# Side-chain swaps in a minibinder for an Acinetobacter isomerase

The target is the FKBP-type peptidyl-prolyl cis-trans isomerase from Acinetobacter baumannii.

Target sequence: SSLENNYYDIISMSYLFLSCTEIITKEGTGKQPTAQSIVKVHYEGRLINGQVFDSSYKRGQPVEFPLNQVIPGWTEGLQLMKEGGKATFFIPSNLAYGPQELPGIPANSTLIFDVELISVK

Starting binder: MTIQEYFNLLQELSMRLLNAKSLKEAIKIMEEMLKVMDKIMEITEKAKAEDPNKTDDDILRMLRRKKRKLRREAKKQKKRYRKEQAAKQ

Predicted complex (target, then binder):
Amino acid sequence: SSLENNYYDIISMSYLFLSCTEIITKEGTGKQPTAQSIVKVHYEGRLINGQVFDSSYKRGQPVEFPLNQVIPGWTEGLQLMKEGGKATFFIPSNLAYGPQELPGIPANSTLIFDVELISVK
Amino acid sequence: MTIQEYFNLLQELSMRLLNAKSLKEAIKIMEEMLKVMDKIMEITEKAKAEDPNKTDDDILRMLRRKKRKLRREAKKQKKRYRKEQAAKQ
């Protein structure tokens, strides 16, 4: 059928807004994390409207996370980075907190993170 | 509608596109997605004009890239659909 012949092209277009988008702003040169890594990052998270809901910079120090214990968008996005790198992640709600409402994060929010990968363990 | 609500609509349309049953339906959904993207960009550009220090240029860059990809694909599929319809005559 005509739809069967275009299946991959259509799937690609459907995923424009169902997958994480990553913009590398500084290429790293060090170790690349795996899903089992512990990463040390500076980050700032904001809503689509620009409102910041979390920032390690405001706390003055980086934070360590096991990558298998963070939202799926972080697990995916950080594995595309190397130590010393910086990126901006656009994470659709299905790869973040979904319909769950959290303080400062309404239900079904798309999240934007600026992330600096400092070290990989 | 808020910008967040428009993004949620894009995700809904994306799920509908993934499940489309015909080329005609897929083209219509992609065109609807383009219209929603135009609304998001209008809101974001207006907000940037009103307060450039608080507007996220990454949103605009991301949207421009995705809009170009989607528009090119919709045009390609629309052209193919027209050829298929002409062949049935």
């Amino acid at each position: 059928s005509s739809l069967e012949n275009n299946y991959y092209d259509i799937i690609s277009m459907s995923y424009l807004f169902l997958s994480c988008t990553e913009i590398i702003t500084k290429e790293g040169t060090g170790k690349q994390p795996t899903a089992q890594s512990i990463v040390k990052v500076h980050y700032e998270g904001r809503l689509i409207n620009g409102q910041v809901f979390d920032s390690s910079y405001k706390r003055g120090q980086p934070v360590e996370f096991p990558l298998n214990q963070v939202i799926p968008g972080w697990t995916e996005g950080l594995q595309l980075m190397k130590e010393g790198g910086k990126a901006t992640f656009f994470i659709p709600s299905n790869l973040a907190y979904g319909p769950q409402e959290l303080p400062g994060i309404p239900a079904n929010s798309t999240l934007i993170f600026d992330v600096e990968l400092i070290s990989v363990k | 509608m808020t910008i967040q609500e428009y993004f949620n609509l894009l995700q809904e349309l994306s799920m509908r596109l993934l499940n489309a049953k015909s080329l005609k339906e897929a083209i219509k959904i992609m065109e609807e997605m383009l219209k929603v993207m135009d609304k998001i960009m209008e809101i974001t550009e207006k907000a940037k004009a009103e307060d450039p220090n608080k507007t996220d240029d990454d949103i605009l860059r991301m949207l421009r890239r995705k809009k170009r990809k989607l528009r090119r694909e919709a045009k390609k599929q629309k052209k193919r659909y027209r050829k298929e319809q002409a062949a049935k005559q």

Every structure and every effect on binding described here comes from computation, not experiment.

1. The first design swaps the binder's Q to V at position 11 and S to A at 14, both in helix 1. It should bind more tightly than the start, and becomes the running best. V11 trades a hydrogen bond to target S93 and contact with P92 for packing against N94. A14 keeps touching target L18, a greasy neighbor that plausibly suits alanine, though neither swap is tested alone.

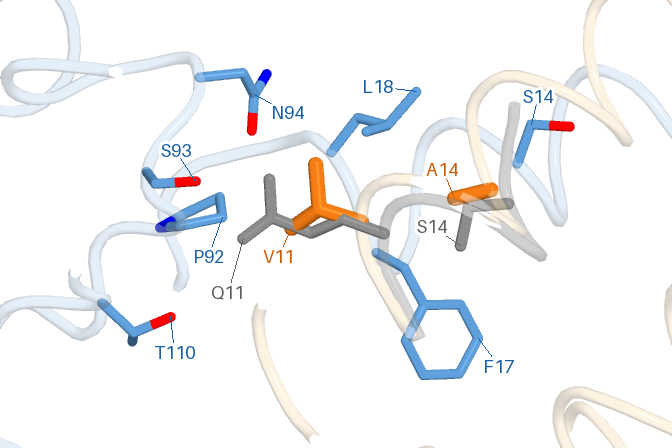
Q to V at 11 and S to A at 14 near target S14, L18, S93 and N94, with old side chains gray, new ones orange and target residues blue. Throughout, dashed lines are the polar contacts of just the one model drawn; the discussion ignores those that don't recur across predictions.

2. Next come F to Y at 7, M to F at 62, E to M at 73 and K to R at 76. My guess is that they weaken binding greatly, so they are dropped. Y7 leaves target F90 for F17 and T110, perhaps bringing its hydroxyl into an unsuitably oily spot. In helix 3, F62 and R76 keep their predecessors' partners.

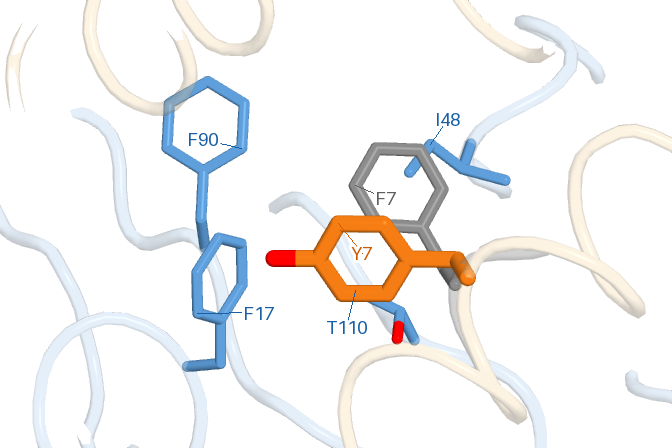
F to Y at 7, with target F17, I48, F90 and T110.

3. This design takes V to N at 11, K to V at 69, Q to L at 77 and R to Q at 80. The predicted effect on binding is detrimental. N11 only grazes the patch around target N94, and the shorter Q80 hardly reaches target N6. V69 adds target M13 and L77 moves to N6, apparently without making up the difference.

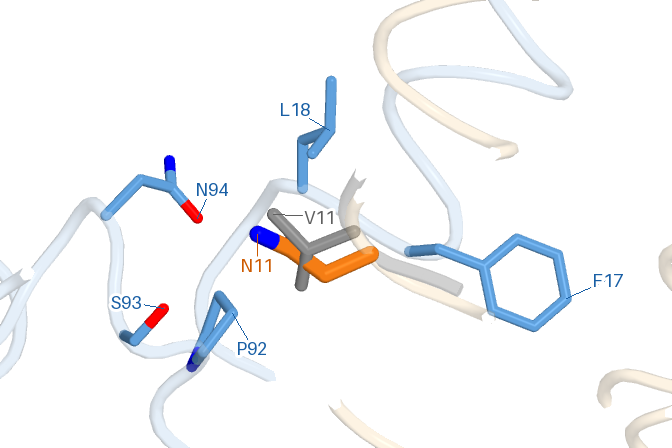
V to N at 11, with target P92, S93 and N94.

4. After M to I at 30 and E to M at 73, the binder likely binds as before, and the running best stays. Position 30, in helix 2, goes from brushing the target to having no lasting contact. M73 removes a negative charge beside target D9 and still touches M13, but brings no evident gain.

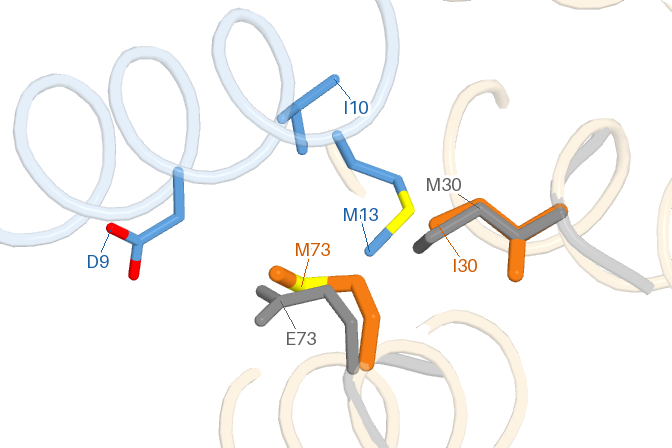
E to M at 73 and M to I at 30, with target D9, I10 and M13.

5. If we introduce Q to R at 4 and V to Y at 11, we can expect much looser binding. Binder Q4 lies against target I48 and hydrogen-bonds to the T110 backbone. The longer arginine gives up both and bonds to the A107 backbone instead. Y11 finds target F17, P92 and T110, so new contacts alone guarantee little.

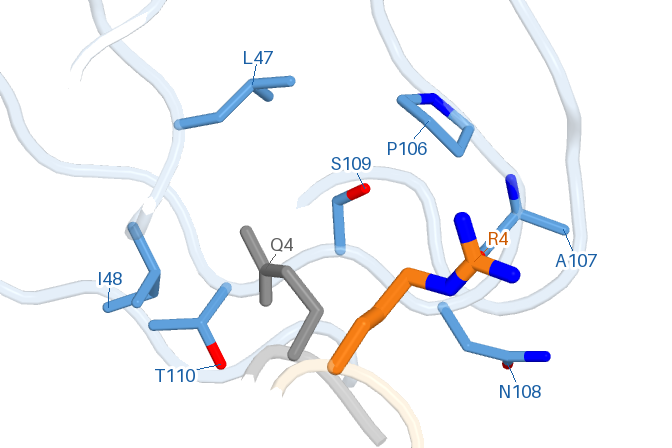
Q to R at 4, with target I48, A107 and T110.

6. The design with M to L at 15, K to F at 66, E to Y at 73 and Q to S at 77 should bind far less tightly than the running best. It yields no reliable model of the complex. One suspect is position 66, since phenylalanine cannot replace lysine's hydrogen bonds to target T21 and the L16 backbone.

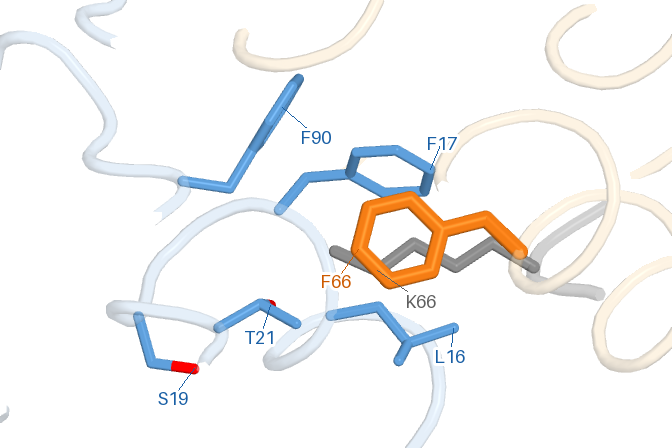
K to F at 66, with target L16, F17 and T21.

7. Here the swaps are F to Y at 7 and L to Q at 18. My guess is that they weaken binding. Binder L18 nestles against target I11, S14 and Y15, which the polar glutamine only skims. Y7 again loses target F90, so either swap could be responsible.

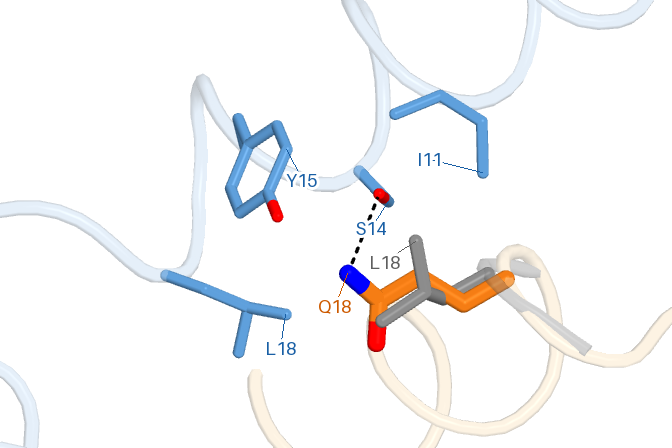
L to Q at 18, with target I11, S14 and Y15.

8. For M to I at 37 and D to N at 58, the predicted effect is neutral, and neither is kept. I37 covers target F17 as methionine does, suggesting that either greasy side chain serves. N58 retains target I23 and adds F90, while binder F7 loses its own contact with that ring.

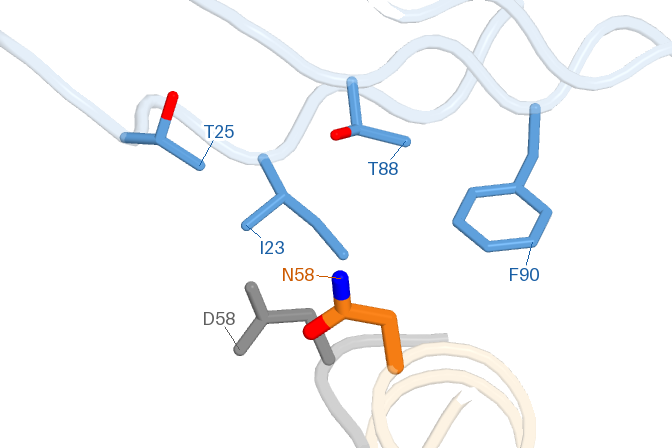
D to N at 58, with target I23 and F90.

9. After M to F at 30 and K to R at 66, the binder likely binds far more loosely. R66 preserves lysine's hydrogen bonds but no longer packs against target L16 and T21. F30 presses on target I10 and M13, while binder L18 loses target I11. The added bulk may disturb helix 1.

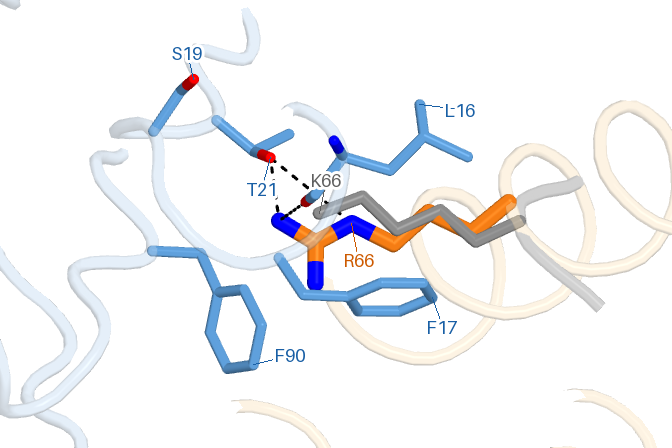
K to R at 66, with target L16, F17, T21 and F90.

10. If we introduce I to M at 3, L to N at 18, K to M at 69 and Q to Y at 77, the forecast is much looser binding. N18 hydrogen-bonds to target S14 but abandons I11 and Y15, probably a poor exchange for leucine's hydrophobic cover. M3 and M69 keep the same partners, and Y77 adds target D9.

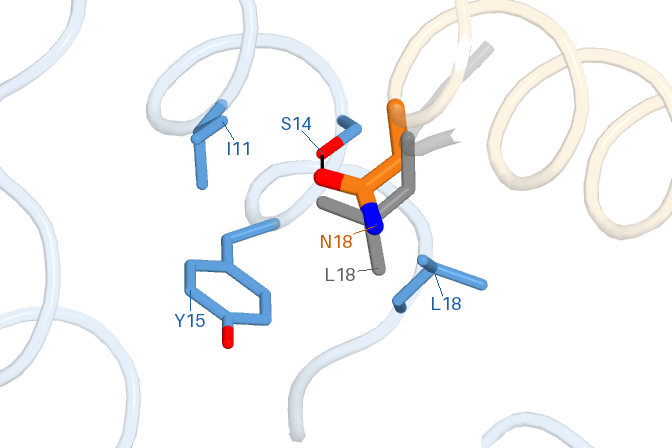
L to N at 18, with target I11, S14 and Y15.

11. Combining F to Y at 7, M to Q at 15, L to E at 17 and M to L at 33 should loosen binding sharply. Binder L17 rests on target I10, M13 and S14, whereas glutamate keeps just a hydrogen bond to S14. A charge on this oily helix face is plausibly costly. Y7 and Q15 also shed contacts, while L33 stays on target F17.

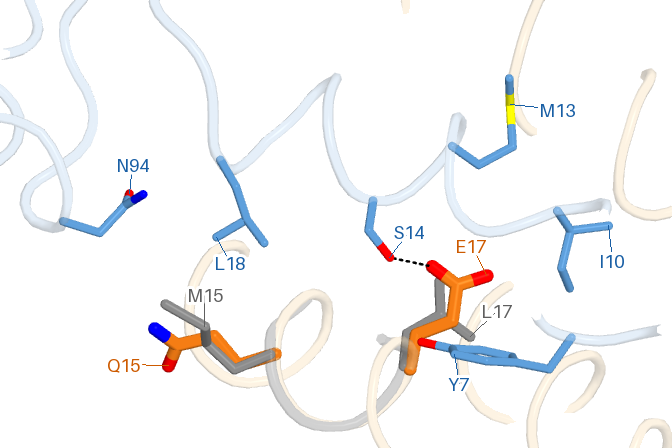
L to E at 17 and M to Q at 15, with target I10, M13, S14 and L18.

12. Now we try Q to M at 4, M to L at 15, K to A at 66 and L to Y at 70. My guess is that binding weakens greatly. M4 loses the hydrogen bond to target T110, and A66 is too short to reach L16 or T21. Y70 bonds to the target's M13 backbone, but the whole binder shifts, making blame hard to assign.

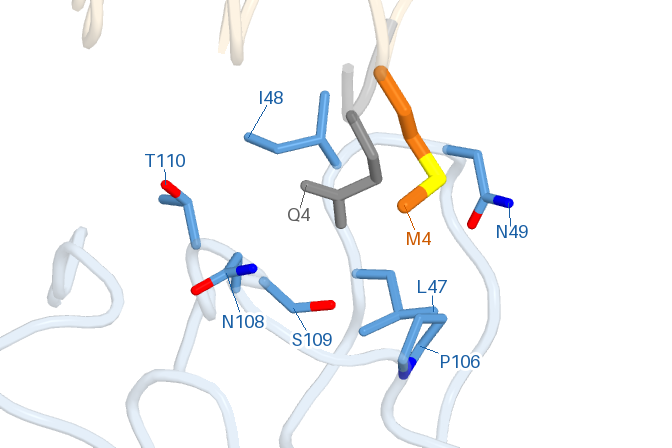
Q to M at 4, with target N49, P106 and T110.

13. With Q to L at 4 and V to I at 11, the predicted effect is unfavorable. L4 settles against target L47, I48 and N49, but has no amide to bond with the T110 backbone. I11 moves from target N94 to P92. The lost hydrogen bond may matter more than the new packing.

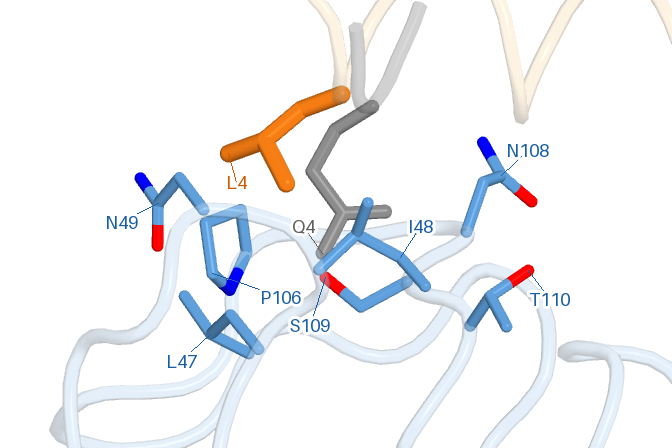
Q to L at 4, with target L47, I48, N49 and T110.

14. After Q to E at 4 and M to R at 62, the binder likely binds much more loosely. E4 has glutamine's shape but cannot donate a hydrogen bond, and it leaves target T110 for the I48 backbone. R62 loses target F90, whose ring probably prefers uncharged methionine.

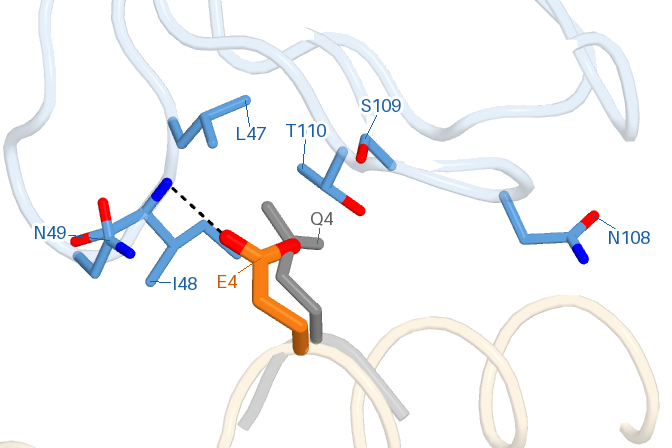
Q to E at 4, with target I48, S109 and T110.

15. If we introduce L to N at 17, L to A at 23, M to V at 33 and K to W at 69, we should see far looser binding. The model finds no dependable placement for the binder. Shrinking positions 17 and 33 could uncover target I10, M13 and F17, but there are no new contacts to check.

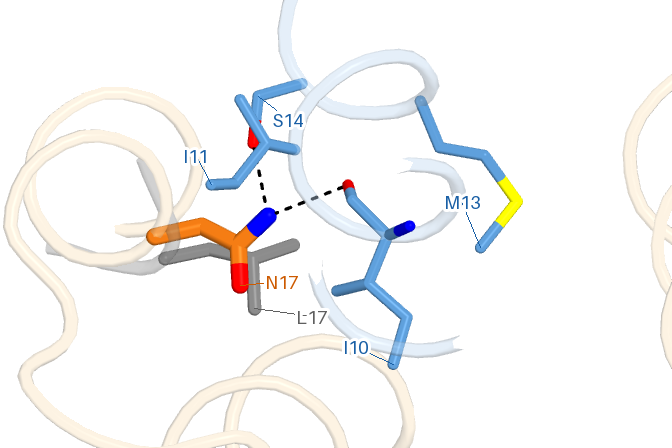
L to N at 17, with target I10, M13 and S14.

16. The design with I to K at 3, D to Y at 56, R to F at 61 and E to T at 73 should bind more tightly, and becomes the running best. K3 adds a hydrogen bond to the target's I48 backbone, and F61 reaches target I23 where arginine had no steady partner. Y56 trades a salt bridge with target R46 for packing on N49. Positions 56 and 73 also shed negative charges near target D114 and D9, while binder Q4 gains bonds to target N108 and T110. No single swap can claim the credit.

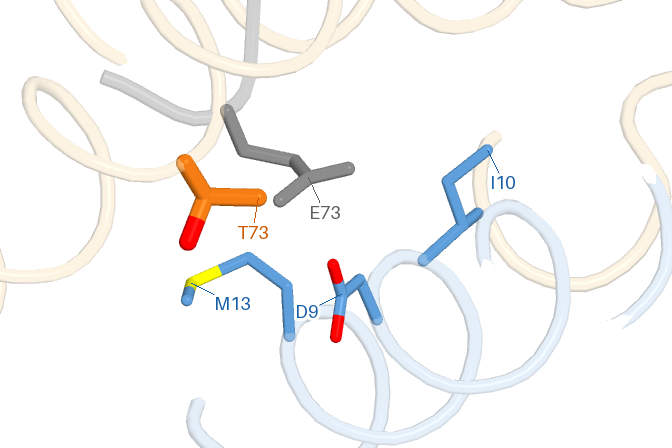
E to T at 73, with target D9, I10 and M13.

17. From this new running best come F to L at 7, L to I at 10, Y to A at 56 and E to I at 84. My guess is that they weaken binding. L7 and I10 still touch target I48 and F17 respectively, though perhaps less snugly. A56 loses target N49, and I84 has no lasting partner.

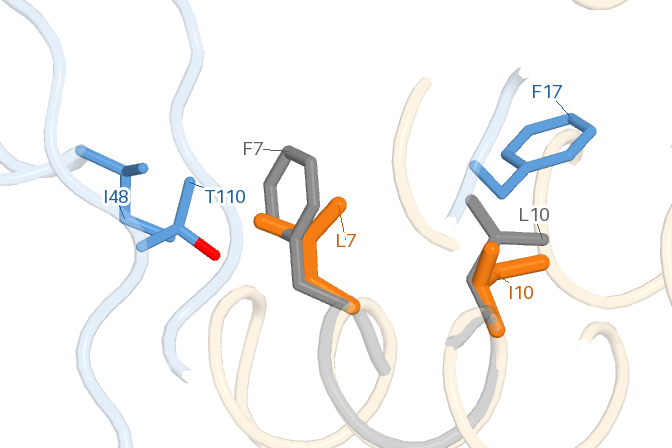
F to L at 7 and L to I at 10, with target F17 and I48.

18. For L to Y at 17 and K to Y at 54, the predicted effect is detrimental. Y17 keeps leucine's partners, but its bulk may explain why binder L18 loses target Y15 and binder A26 loses target I10. Y54 gives up a salt bridge to target D114, though it bonds to target E44.

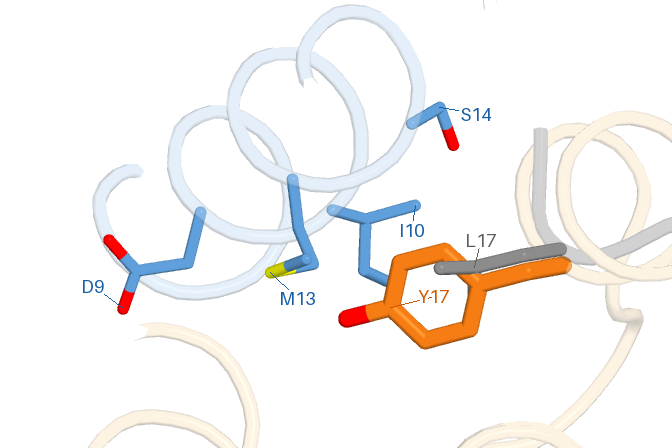
L to Y at 17, with target I10, M13 and S14.

19. After M to L at 15 and E to Q at 84, the binder likely binds as before, so the running best stands. L15 rests on target L18 just as methionine does, and position 84 hardly meets the target either way. This hints that other swaps caused the losses in designs 6 and 12.

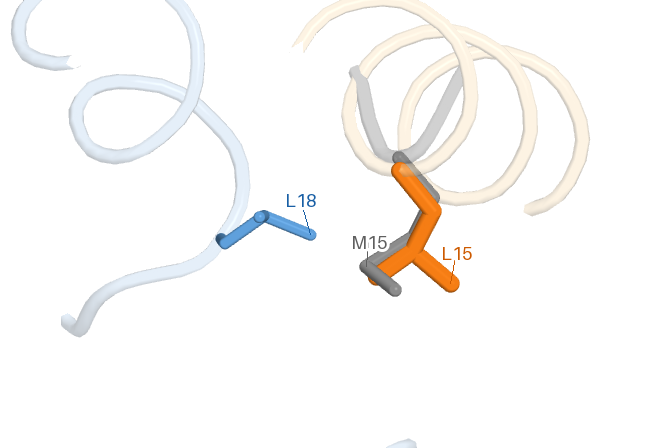
M to L at 15, with target L18.

The best overall is design 16, which carries the swaps from design 1 and is predicted to bind far better than the start.

Final binder: MTKQEYFNLLVELAMRLLNAKSLKEAIKIMEEMLKVMDKIMEITEKAKAEDPNKTYDDILFMLRRKKRKLRRTAKKQKKRYRKEQAAKQ

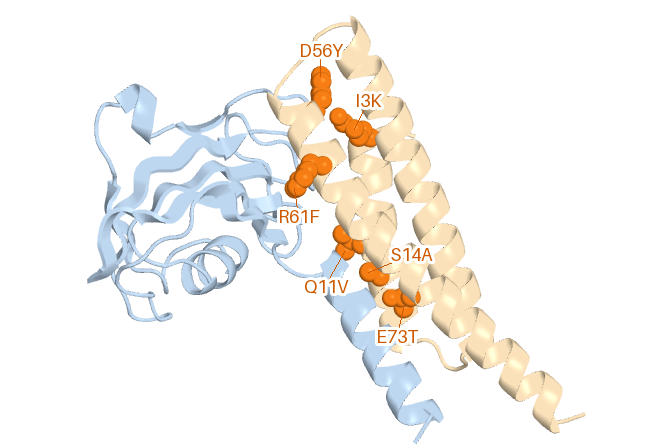
The final complex, with the target pale blue, the binder pale orange and side chains that differ from the start as orange spheres.

So what does this target want? Since swaps always come in groups, single-position lessons are inferences. The predictions favor hydrophobic cover for the target helix running through I10, M13, F17 and L18. On the binder, that means leucine at 17 and 18, greasy residues at 10, 15, 33, 37 and 70, and a small alanine at 14. Binder F7 and I59 cover target I48, while F61 and M62 meet target I23 and F90.

They also favor precise polar anchors: binder Q4 for target N108 and T110, and binder K66 for target T21 and the L16 backbone. The best design adds lysine at 3 and tyrosine at 56 beside target I48 and N49, with uncharged threonine at 73 near target D9.

The changes to avoid are replacing binder Q4 or K66, even with close relatives, putting polar or bulky residues at 17, polar ones at 18, or tyrosine at 7. Binder positions 15, 37 and 84 look more forgiving of conservative swaps.